Client: A histidine on a target helix, beside a patch of alanines, marks this site. The target is a mycothiol-dependent maleylpyruvate isomerase metal-binding domain-containing protein from the Terrabacteria group.

Its sequence: MKLDDLLREEDSGWTEFHRLLDPLSPTEAETPGYFPEGWSVKDLIGHLGSWLAEAGIALERIAAGTYRAGELDIDAKNDEFLEALRPLTLRETHAQAEAARAHTLRTLRSLPEVSEDAAWWIEKAGPAHYATHLPRLREWVEELRSGAFPAGDHV

The starting 68-residue minibinder: MTAEEVLEELKESEEVPAYAVDFEGDTFSAIAVDGDDIKYLTFKNGKFLPPVKISREEALKLIEKALE

This is the structural model for those sequences.
Amino acid sequence: MKLDDLLREEDSGWTEFHRLLDPLSPTEAETPGYFPEGWSVKDLIGHLGSWLAEAGIALERIAAGTYRAGELDIDAKNDEFLEALRPLTLRETHAQAEAARAHTLRTLRSLPEVSEDAAWWIEKAGPAHYATHLPRLREWVEELRSGAFPAGDHV
Amino acid sequence: MTAEEVLEELKESEEVPAYAVDFEGDTFSAIAVDGDDIKYLTFKNGKFLPPVKISREEALKLIEKALE
Repeated sequence: MKLDDLLREEDSGWTEFHRLLDPLSPTEAETPGYFPEGWSVKDLIGHLGSWLAEAGIALERIAAGTYRAGELDIDAKNDEFLEALRPLTLRETHAQAEAARAHTLRTLRSLPEVSEDAAWWIEKAGPAHYATHLPRLREWVEELRSGAFPAGDHV
Repeated sequence: MTAEEVLEELKESEEVPAYAVDFEGDTFSAIAVDGDDIKYLTFKNGKFLPPVKISREEALKLIEKALE
């Protein structure tokens, strides 16, 4: 896949992701229930940011010629990410995700060519990852909006 | 573009962008502005570390080095 196609696909997914997130209040973004395990939108932001950071490290290794494809225990990594992210504020979590995305996209643009491994990492951490979460995020945002007033609505 | 101009752009953005200042091995770091605070963000050993509040002077030095 060519660089321009990857960048366009990533931008489209990230834009849609933020279109859903931007209207949420901090209280809504921190409300558990996105997944049954108790995730919030904040946890989702941190989860996406953490995988974007992993992709950036992989791209750096590809650029240096030191990349080795290996097995990842995805569930263990997800647990480690969430543990590290839980003490952080929503704003810190969001800033970290933006930093990881910016670094990873800069590294992608710096590659002399986009190898199959580089394309895989960008798709997996970016566009394909966003697309995996978007349907549930749309549902969850609707649930939050319908529940956003139950404390003040007795009718 | 000077370090001062980079930092001012970070402050002026209504989106809170980050500016990557370093990376090495399995670590990278960036500068972000969060309200009146300047934060140093680090991803190391597969996870984000707690953000560290830094001074304007520290941030400018890091950005200047990154611009070299």

How do they meet?

Consultant: Every structure and binding effect here is computed, and none is measured. Three binder strands and nearby loops lie against the target's helices, with binder Phe23 and Phe28 touching that histidine, His103. Each trial mutates the template, meaning the best binder so far.

Client: Should I expect Phe28Val to boost binding?

Consultant: No, expect a decline. On the second strand, Phe28 rests against target Ala53, Ala99, Ala100 and His103. With valine, the binder has no reliable placement. Alanines are small, so reaching them probably takes a large side chain.

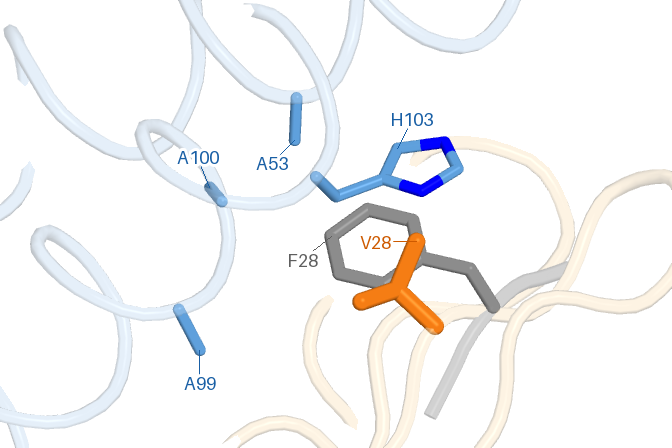
Phe28Val, with the old side chain gray, the new one orange, and target Ala53, Ala99, Ala100 and His103 blue. The close-ups each come from a single predicted structure, whose polar contacts are dashed; only those that persist from model to model count as bonds in the text.

Client: How's binding affected by Gly25Met with Pro51Arg?

Consultant: Very negatively, by prediction. In the template's loops, Gly25 grazes target Ile57, and Pro51 sits against target Leu88 and Glu92. The mutant's position is too uncertain to show new contacts, and neither mutation can be singled out.

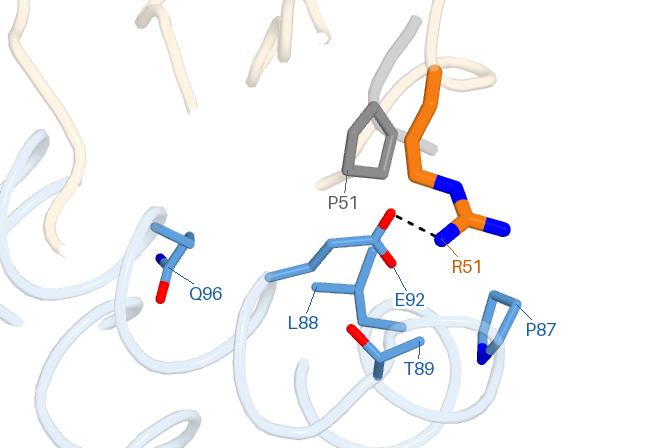
Pro51Arg near target Pro87, Leu88 and Glu92.

Client: Would you expect Ala32Met to help this binder engage the target?

Consultant: Yes, it should help greatly. Alanine on the second strand hardly reaches target Ala95, whereas methionine lies against Arg91, Glu92 and Ala95. Its flexible, nonpolar chain probably fills a gap along the carbon stems of the two charged residues. This becomes the template.

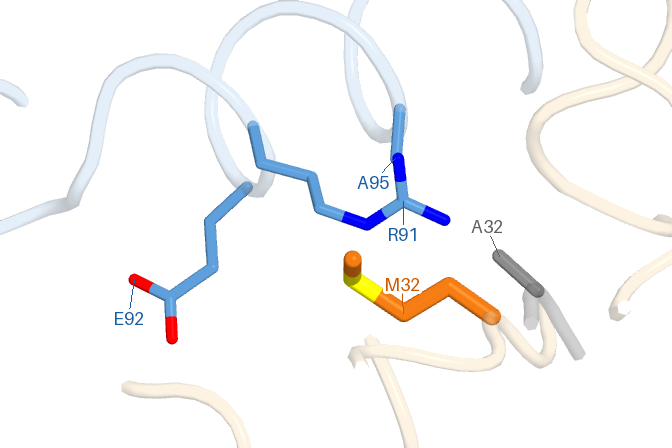
Ala32Met beside target Arg91, Glu92 and Ala95.

Client: What happens to affinity when Phe28His, Lys39Met and Gly46Lys are introduced?

Consultant: Predicted affinity falls sharply, and no dependable pose emerges. Histidine offers the alanine patch a more polar ring, and methionine cannot keep third-strand Lys39's salt bridge to target Glu92. Lysine adds bulk where loop Gly46 skims target Glu54, Lys77 and Phe81. Any of these could contribute.

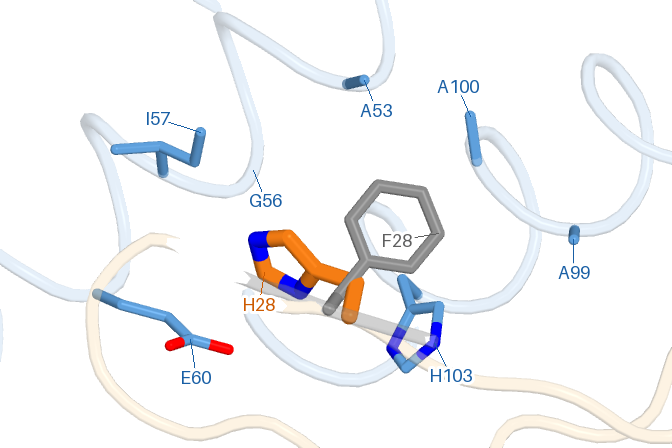
Phe28His among target Ala53, Ile57, Ala99, Ala100 and His103.

Client: Following Asn45Asp, how does the binder compare with the template?

Consultant: It is predicted to bind comparably. Neither side chain at this loop position holds a lasting target contact. Binder Lys47 gains one with target Ala84, without evident benefit, so the template stays.

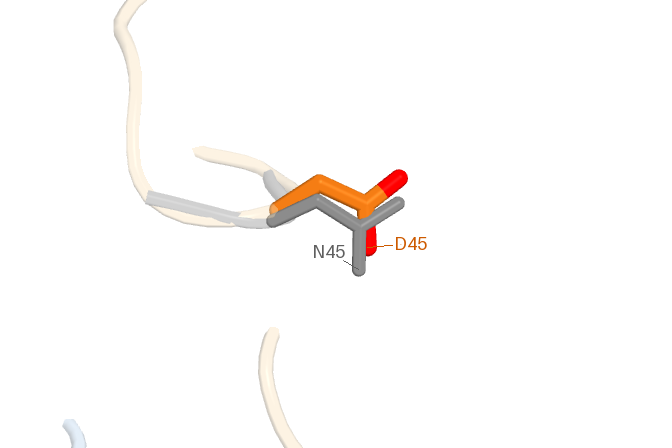
Asn45Asp, with no target residue near enough to draw.

Client: Do Phe28Tyr, Asp34Leu and Leu41Tyr cost us anything in binding?

Consultant: Yes, a large loss is predicted, with no trustworthy pose. Position 28 brings a hydroxyl to a mostly nonpolar patch. Second-strand Asp34 gives up its salt bridge to target Arg91, though its like-charge pairing with Glu92 also goes. Third-strand Leu41, which fits against target Ala95 and Gln96, becomes bulkier. Their effects can't be separated.

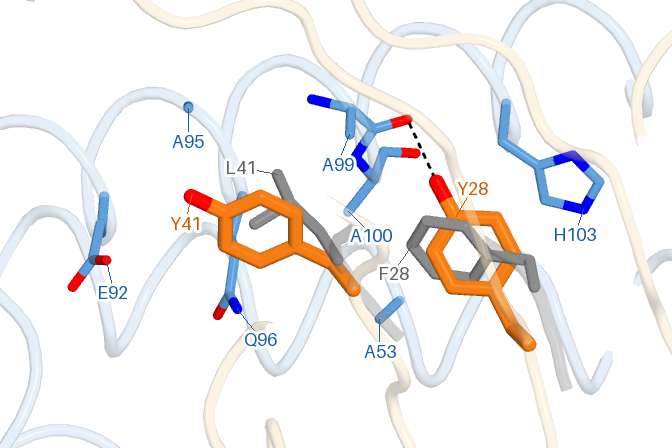
Phe28Tyr and Leu41Tyr with target Ala53, Ala95, Gln96, Ala99 and His103.

Client: Should I expect Gly25Ile, Phe28Thr and Pro51Arg to boost binding?

Consultant: No, expect a steep decline. Ile25 just brushes target Glu60, and Thr28 only grazes target Ala99 and His103. Arg51 keeps proline's contacts, adding a salt bridge to target Glu92 and a hydrogen bond to Pro87's backbone. However, binder Phe43 leaves target Glu54 and Ile57, while binder Phe48 trades Ala53 for Leu85. The new polar bonds apparently cannot offset the disturbed aromatic packing.

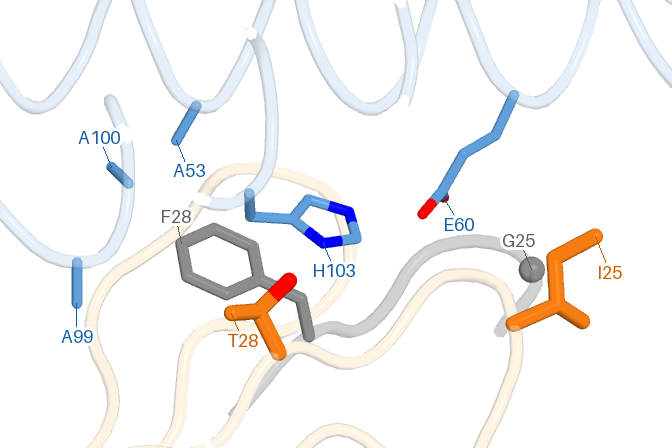
Phe28Thr and Gly25Ile with target Ala53, Glu60, Ala99 and His103.

Client: How's binding affected by Ala20Leu, Phe43Tyr and Asn45Asp?

Consultant: Very positively, in the prediction, and all three enter the template. On the first strand, Ala20 scarcely reaches target Arg106, while leucine settles against His103. On the third, Tyr43 keeps the ring's contacts with target Ala53, Glu54 and Ile57 and adds a hydrogen bond to Glu54. Asp45 still has no steady partner and is neutral alone, so the gain probably comes from one or both of the others.

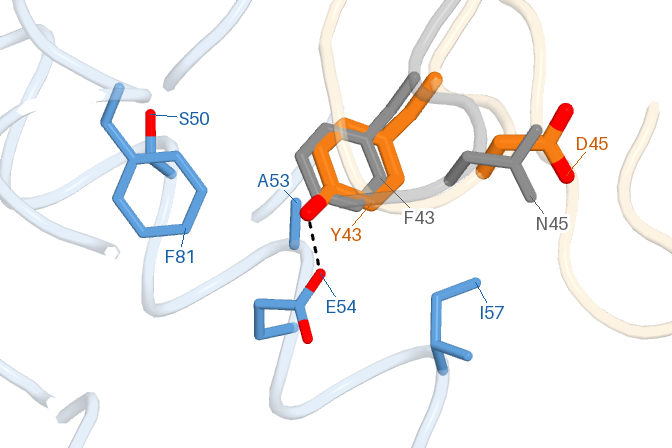
Phe43Tyr and Asn45Asp with target Ala53, Glu54, Ile57 and Phe81.

Client: Would you expect Leu20Ser with Leu49Tyr to help engagement?

Consultant: No, they should hinder it badly. Small, polar serine only skims target Ala99, His103 and Arg106, while loop position 49 grazes target Gln96 either way. Binder Phe23 loses target Arg106 and binder Asp26 loses Ile57, although binder Phe48 gains Gly49 and Leu85. Losing leucine's cover on His103 is a plausible cause, but it isn't isolated.

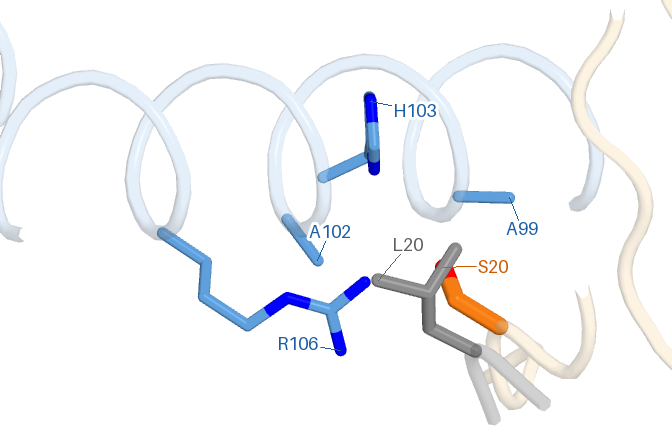
Leu20Ser near target Ala99, Ala102, His103 and Arg106.

Client: What happens to affinity when Thr27Ile is introduced?

Consultant: Predicted affinity holds steady. Either side chain at this second-strand position only brushes target Ile57, so the extra nonpolar surface seems to go unused.

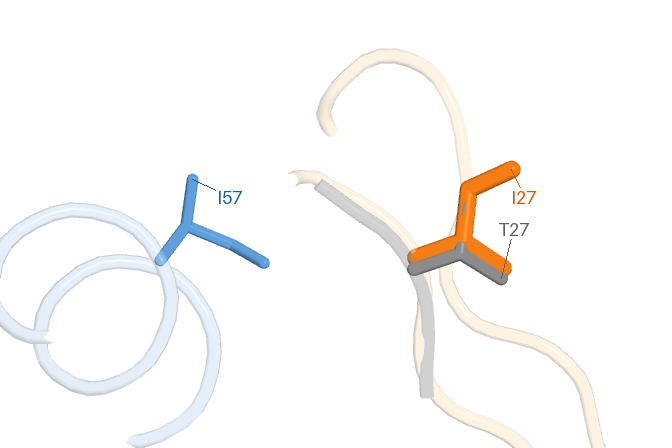
Thr27Ile beside target Ile57.

Client: Following Gly25Pro, how does the binder compare with the template?

Consultant: It is expected to bind comparably. Glycine's backbone hydrogen bond to target Glu60 disappears, and binder Asp26 comes near that like charge. Binder Leu20 gains contact with target Ala99, which may compensate.

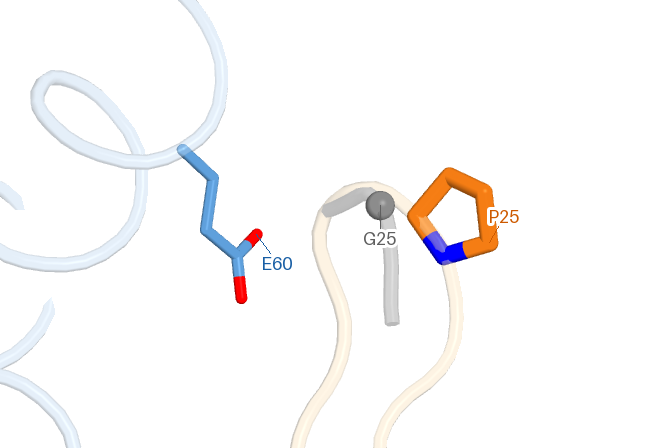
Gly25Pro near target Glu60.

Client: Do Ala18Leu and Asp26Ser cost us anything?

Consultant: Yes, much predicted binding is lost. In the template's loops, Ala18 nestles against target Ala95 and Ala99, while Asp26 touches target Ile57 and forms a salt bridge with Arg61. Neither replacement keeps a stable contact. Binder Phe23 also leaves target His103 and Arg106, and binder Phe28 leaves Ala53, suggesting a wider shift.

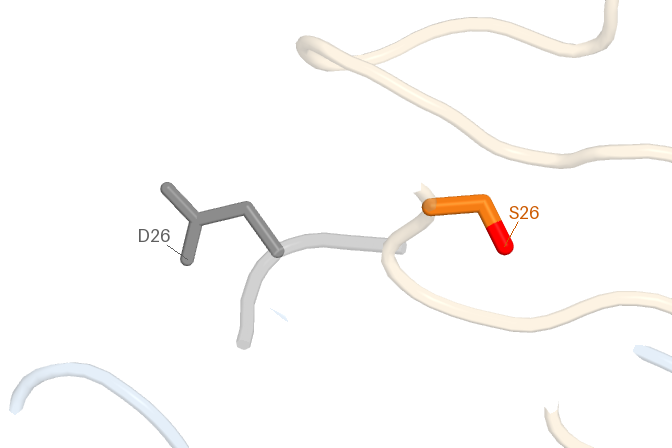
Asp26Ser, with the old binder laid onto the new pose and no target residue near enough to draw.

Client: Should I expect Val16Pro with Pro17Gln to boost binding?

Consultant: Yes, a boost is predicted, and both join the template. Neither original loop residue engages the target steadily. Now Pro16 lies against target Arg91, His94 and Ala95, and Gln17 lightly touches Ala95 and Glu98, though binder Asp34 loses its packing on Arg91. Moving the rigid proline may shape the loop to suit this helix.

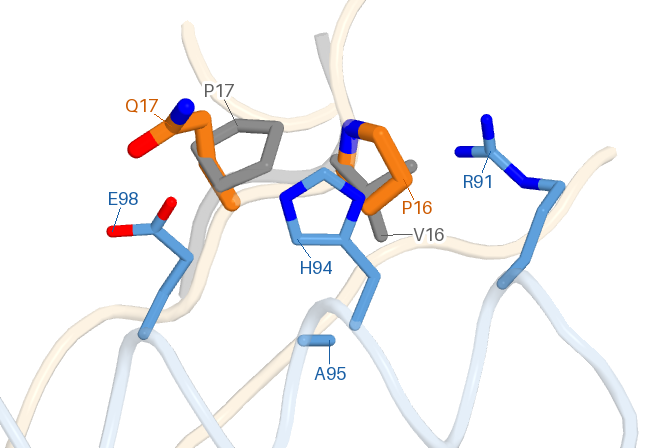
Val16Pro and Pro17Gln with target Arg91, His94, Ala95 and Glu98.

Client: How's binding affected by Glu14Ala, Ala18Leu and Gly46Met?

Consultant: Very negatively, as modelled. Loop position 14 grazes target Arg91 either way. Leu18 keeps target Ala99 but loses Ala95, and binder Pro16 slips off His94. Met46 gains packing against target Glu54 and Lys77. Both trials containing Ala18Leu fare poorly, hinting at limited room there, though neither tests it alone.

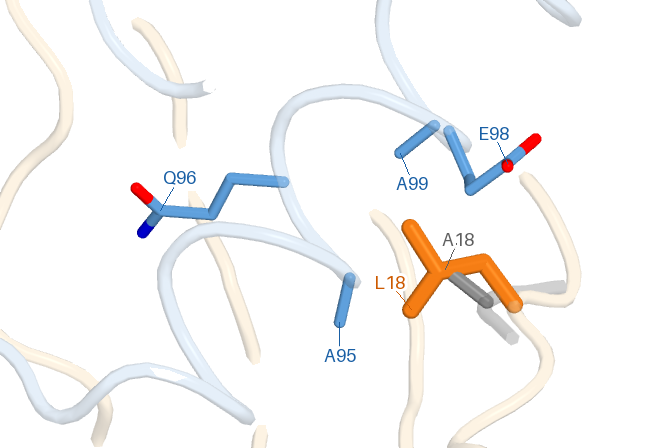
Ala18Leu near target Ala95, Gln96, Glu98 and Ala99.

Client: Would you expect Lys47Arg to help engagement?

Consultant: No, predicted engagement seems unaffected. Arginine keeps this loop's charge but drops lysine's contact with target Ala84, suggesting that contact matters little.

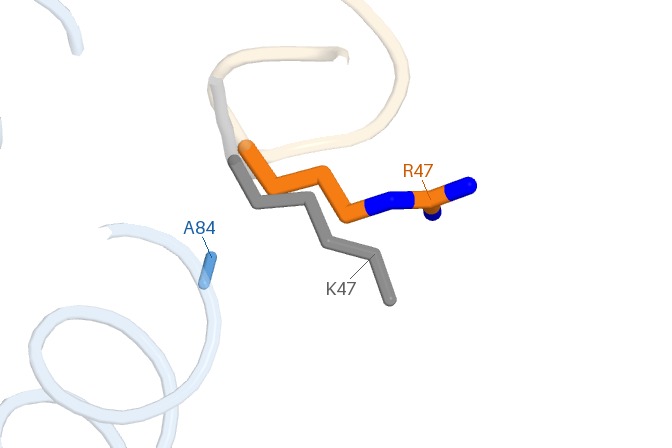
Lys47Arg near target Ala84.

Client: What happens to affinity with Lys53Val?

Consultant: Computed affinity holds steady. Neither lysine nor valine in this binder loop makes lasting contact with the target.

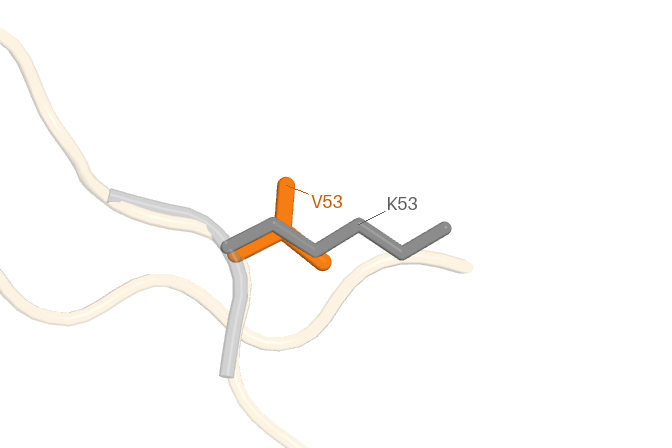
Lys53Val, with no target residue close enough to show.

Client: Following Glu14Pro and Phe23Val, how does the binder compare with the template?

Consultant: It is predicted to bind comparably. Position 14 loses only a faint touch on target Arg91. On the first strand, Val23 retains target His103 but loses Arg106, which binder Leu20 picks up. The template stays.

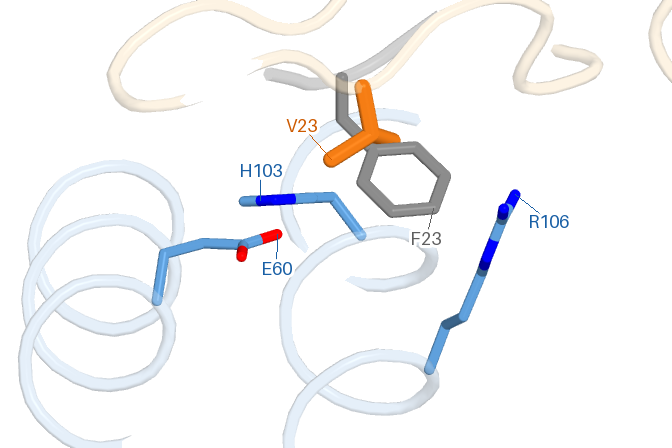
Phe23Val with target Glu60, His103 and Arg106.

Client: Does Pro50Gln cost us anything?

Consultant: No, predicted binding holds. This loop proline has no steady target partner, and glutamine only skims target Pro87 and Leu88, probably too lightly to matter.

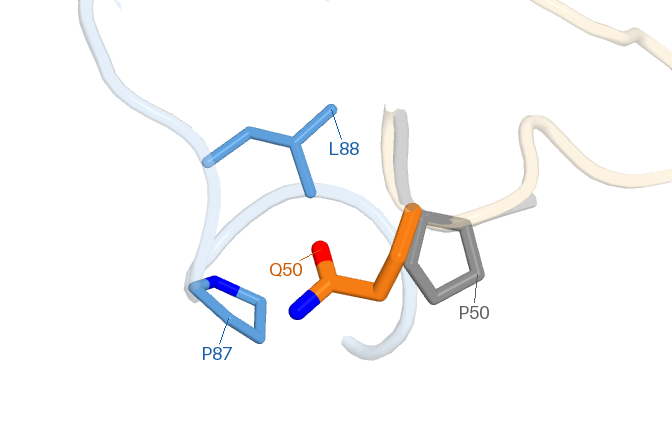
Pro50Gln near target Pro87 and Leu88.

Client: Should I expect Phe23Val alone to boost binding?

Consultant: No, expect no change. Valine again keeps target His103 and loses Arg106, this time without help from binder Leu20. The ring therefore appears dispensable here.

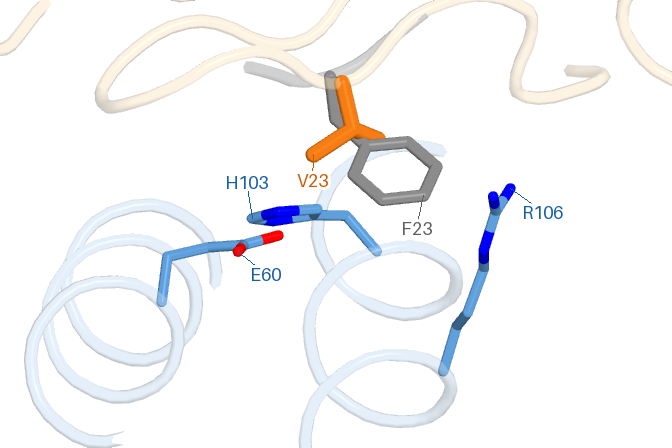
Phe23Val beside target Glu60, His103 and Arg106.

Client: Which design comes out best?

Consultant: The template carrying Val16Pro, Pro17Gln, Ala20Leu, Ala32Met, Phe43Tyr and Asn45Asp. It is predicted to bind far better than the start, with a confidently modelled interface.

Its sequence: MTAEEVLEELKESEEPQAYLVDFEGDTFSAIMVDGDDIKYLTYKDGKFLPPVKISREEALKLIEKALE

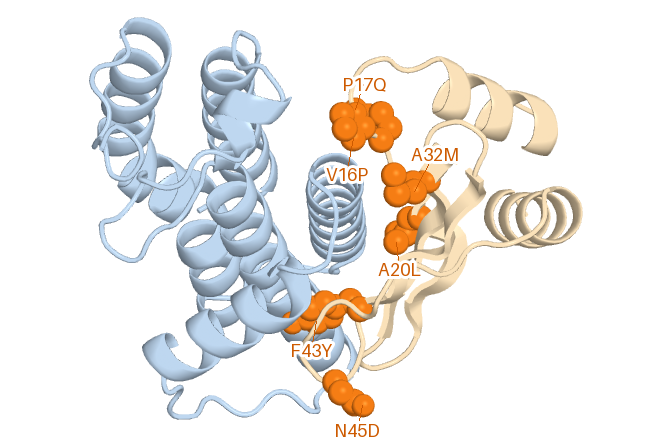
The whole final complex, with the target pale blue, the binder pale orange and side chains that differ from the start as orange spheres.

Client: What does this target want from a binder?

Consultant: The predictions favor nonpolar side chains sized to fit its helices. The clearest cases are binder Phe28, over the alanine patch and His103, and Met32, along target Arg91, Glu92 and Ala95. Combined mutations also support binder Leu20 against His103, Tyr43 hydrogen-bonding to Glu54, and Pro16 beside His94.

Around these, they favor keeping binder Ala18 small and retaining Leu41, Phe48 and Pro51 for packing. The same goes for the salt bridges from binder Asp26, Asp34 and Lys39 to target Arg61, Arg91 and Glu92, respectively, although none of these supporting residues is tested alone.

Mutations at binder positions 23, 27, 45, 47, 50 and 53 make little predicted difference. The predictions disfavor replacing Phe28, as well as combinations that shrink Leu20, enlarge Ala18 or Gly46, or trade aromatic packing for new polar bonds.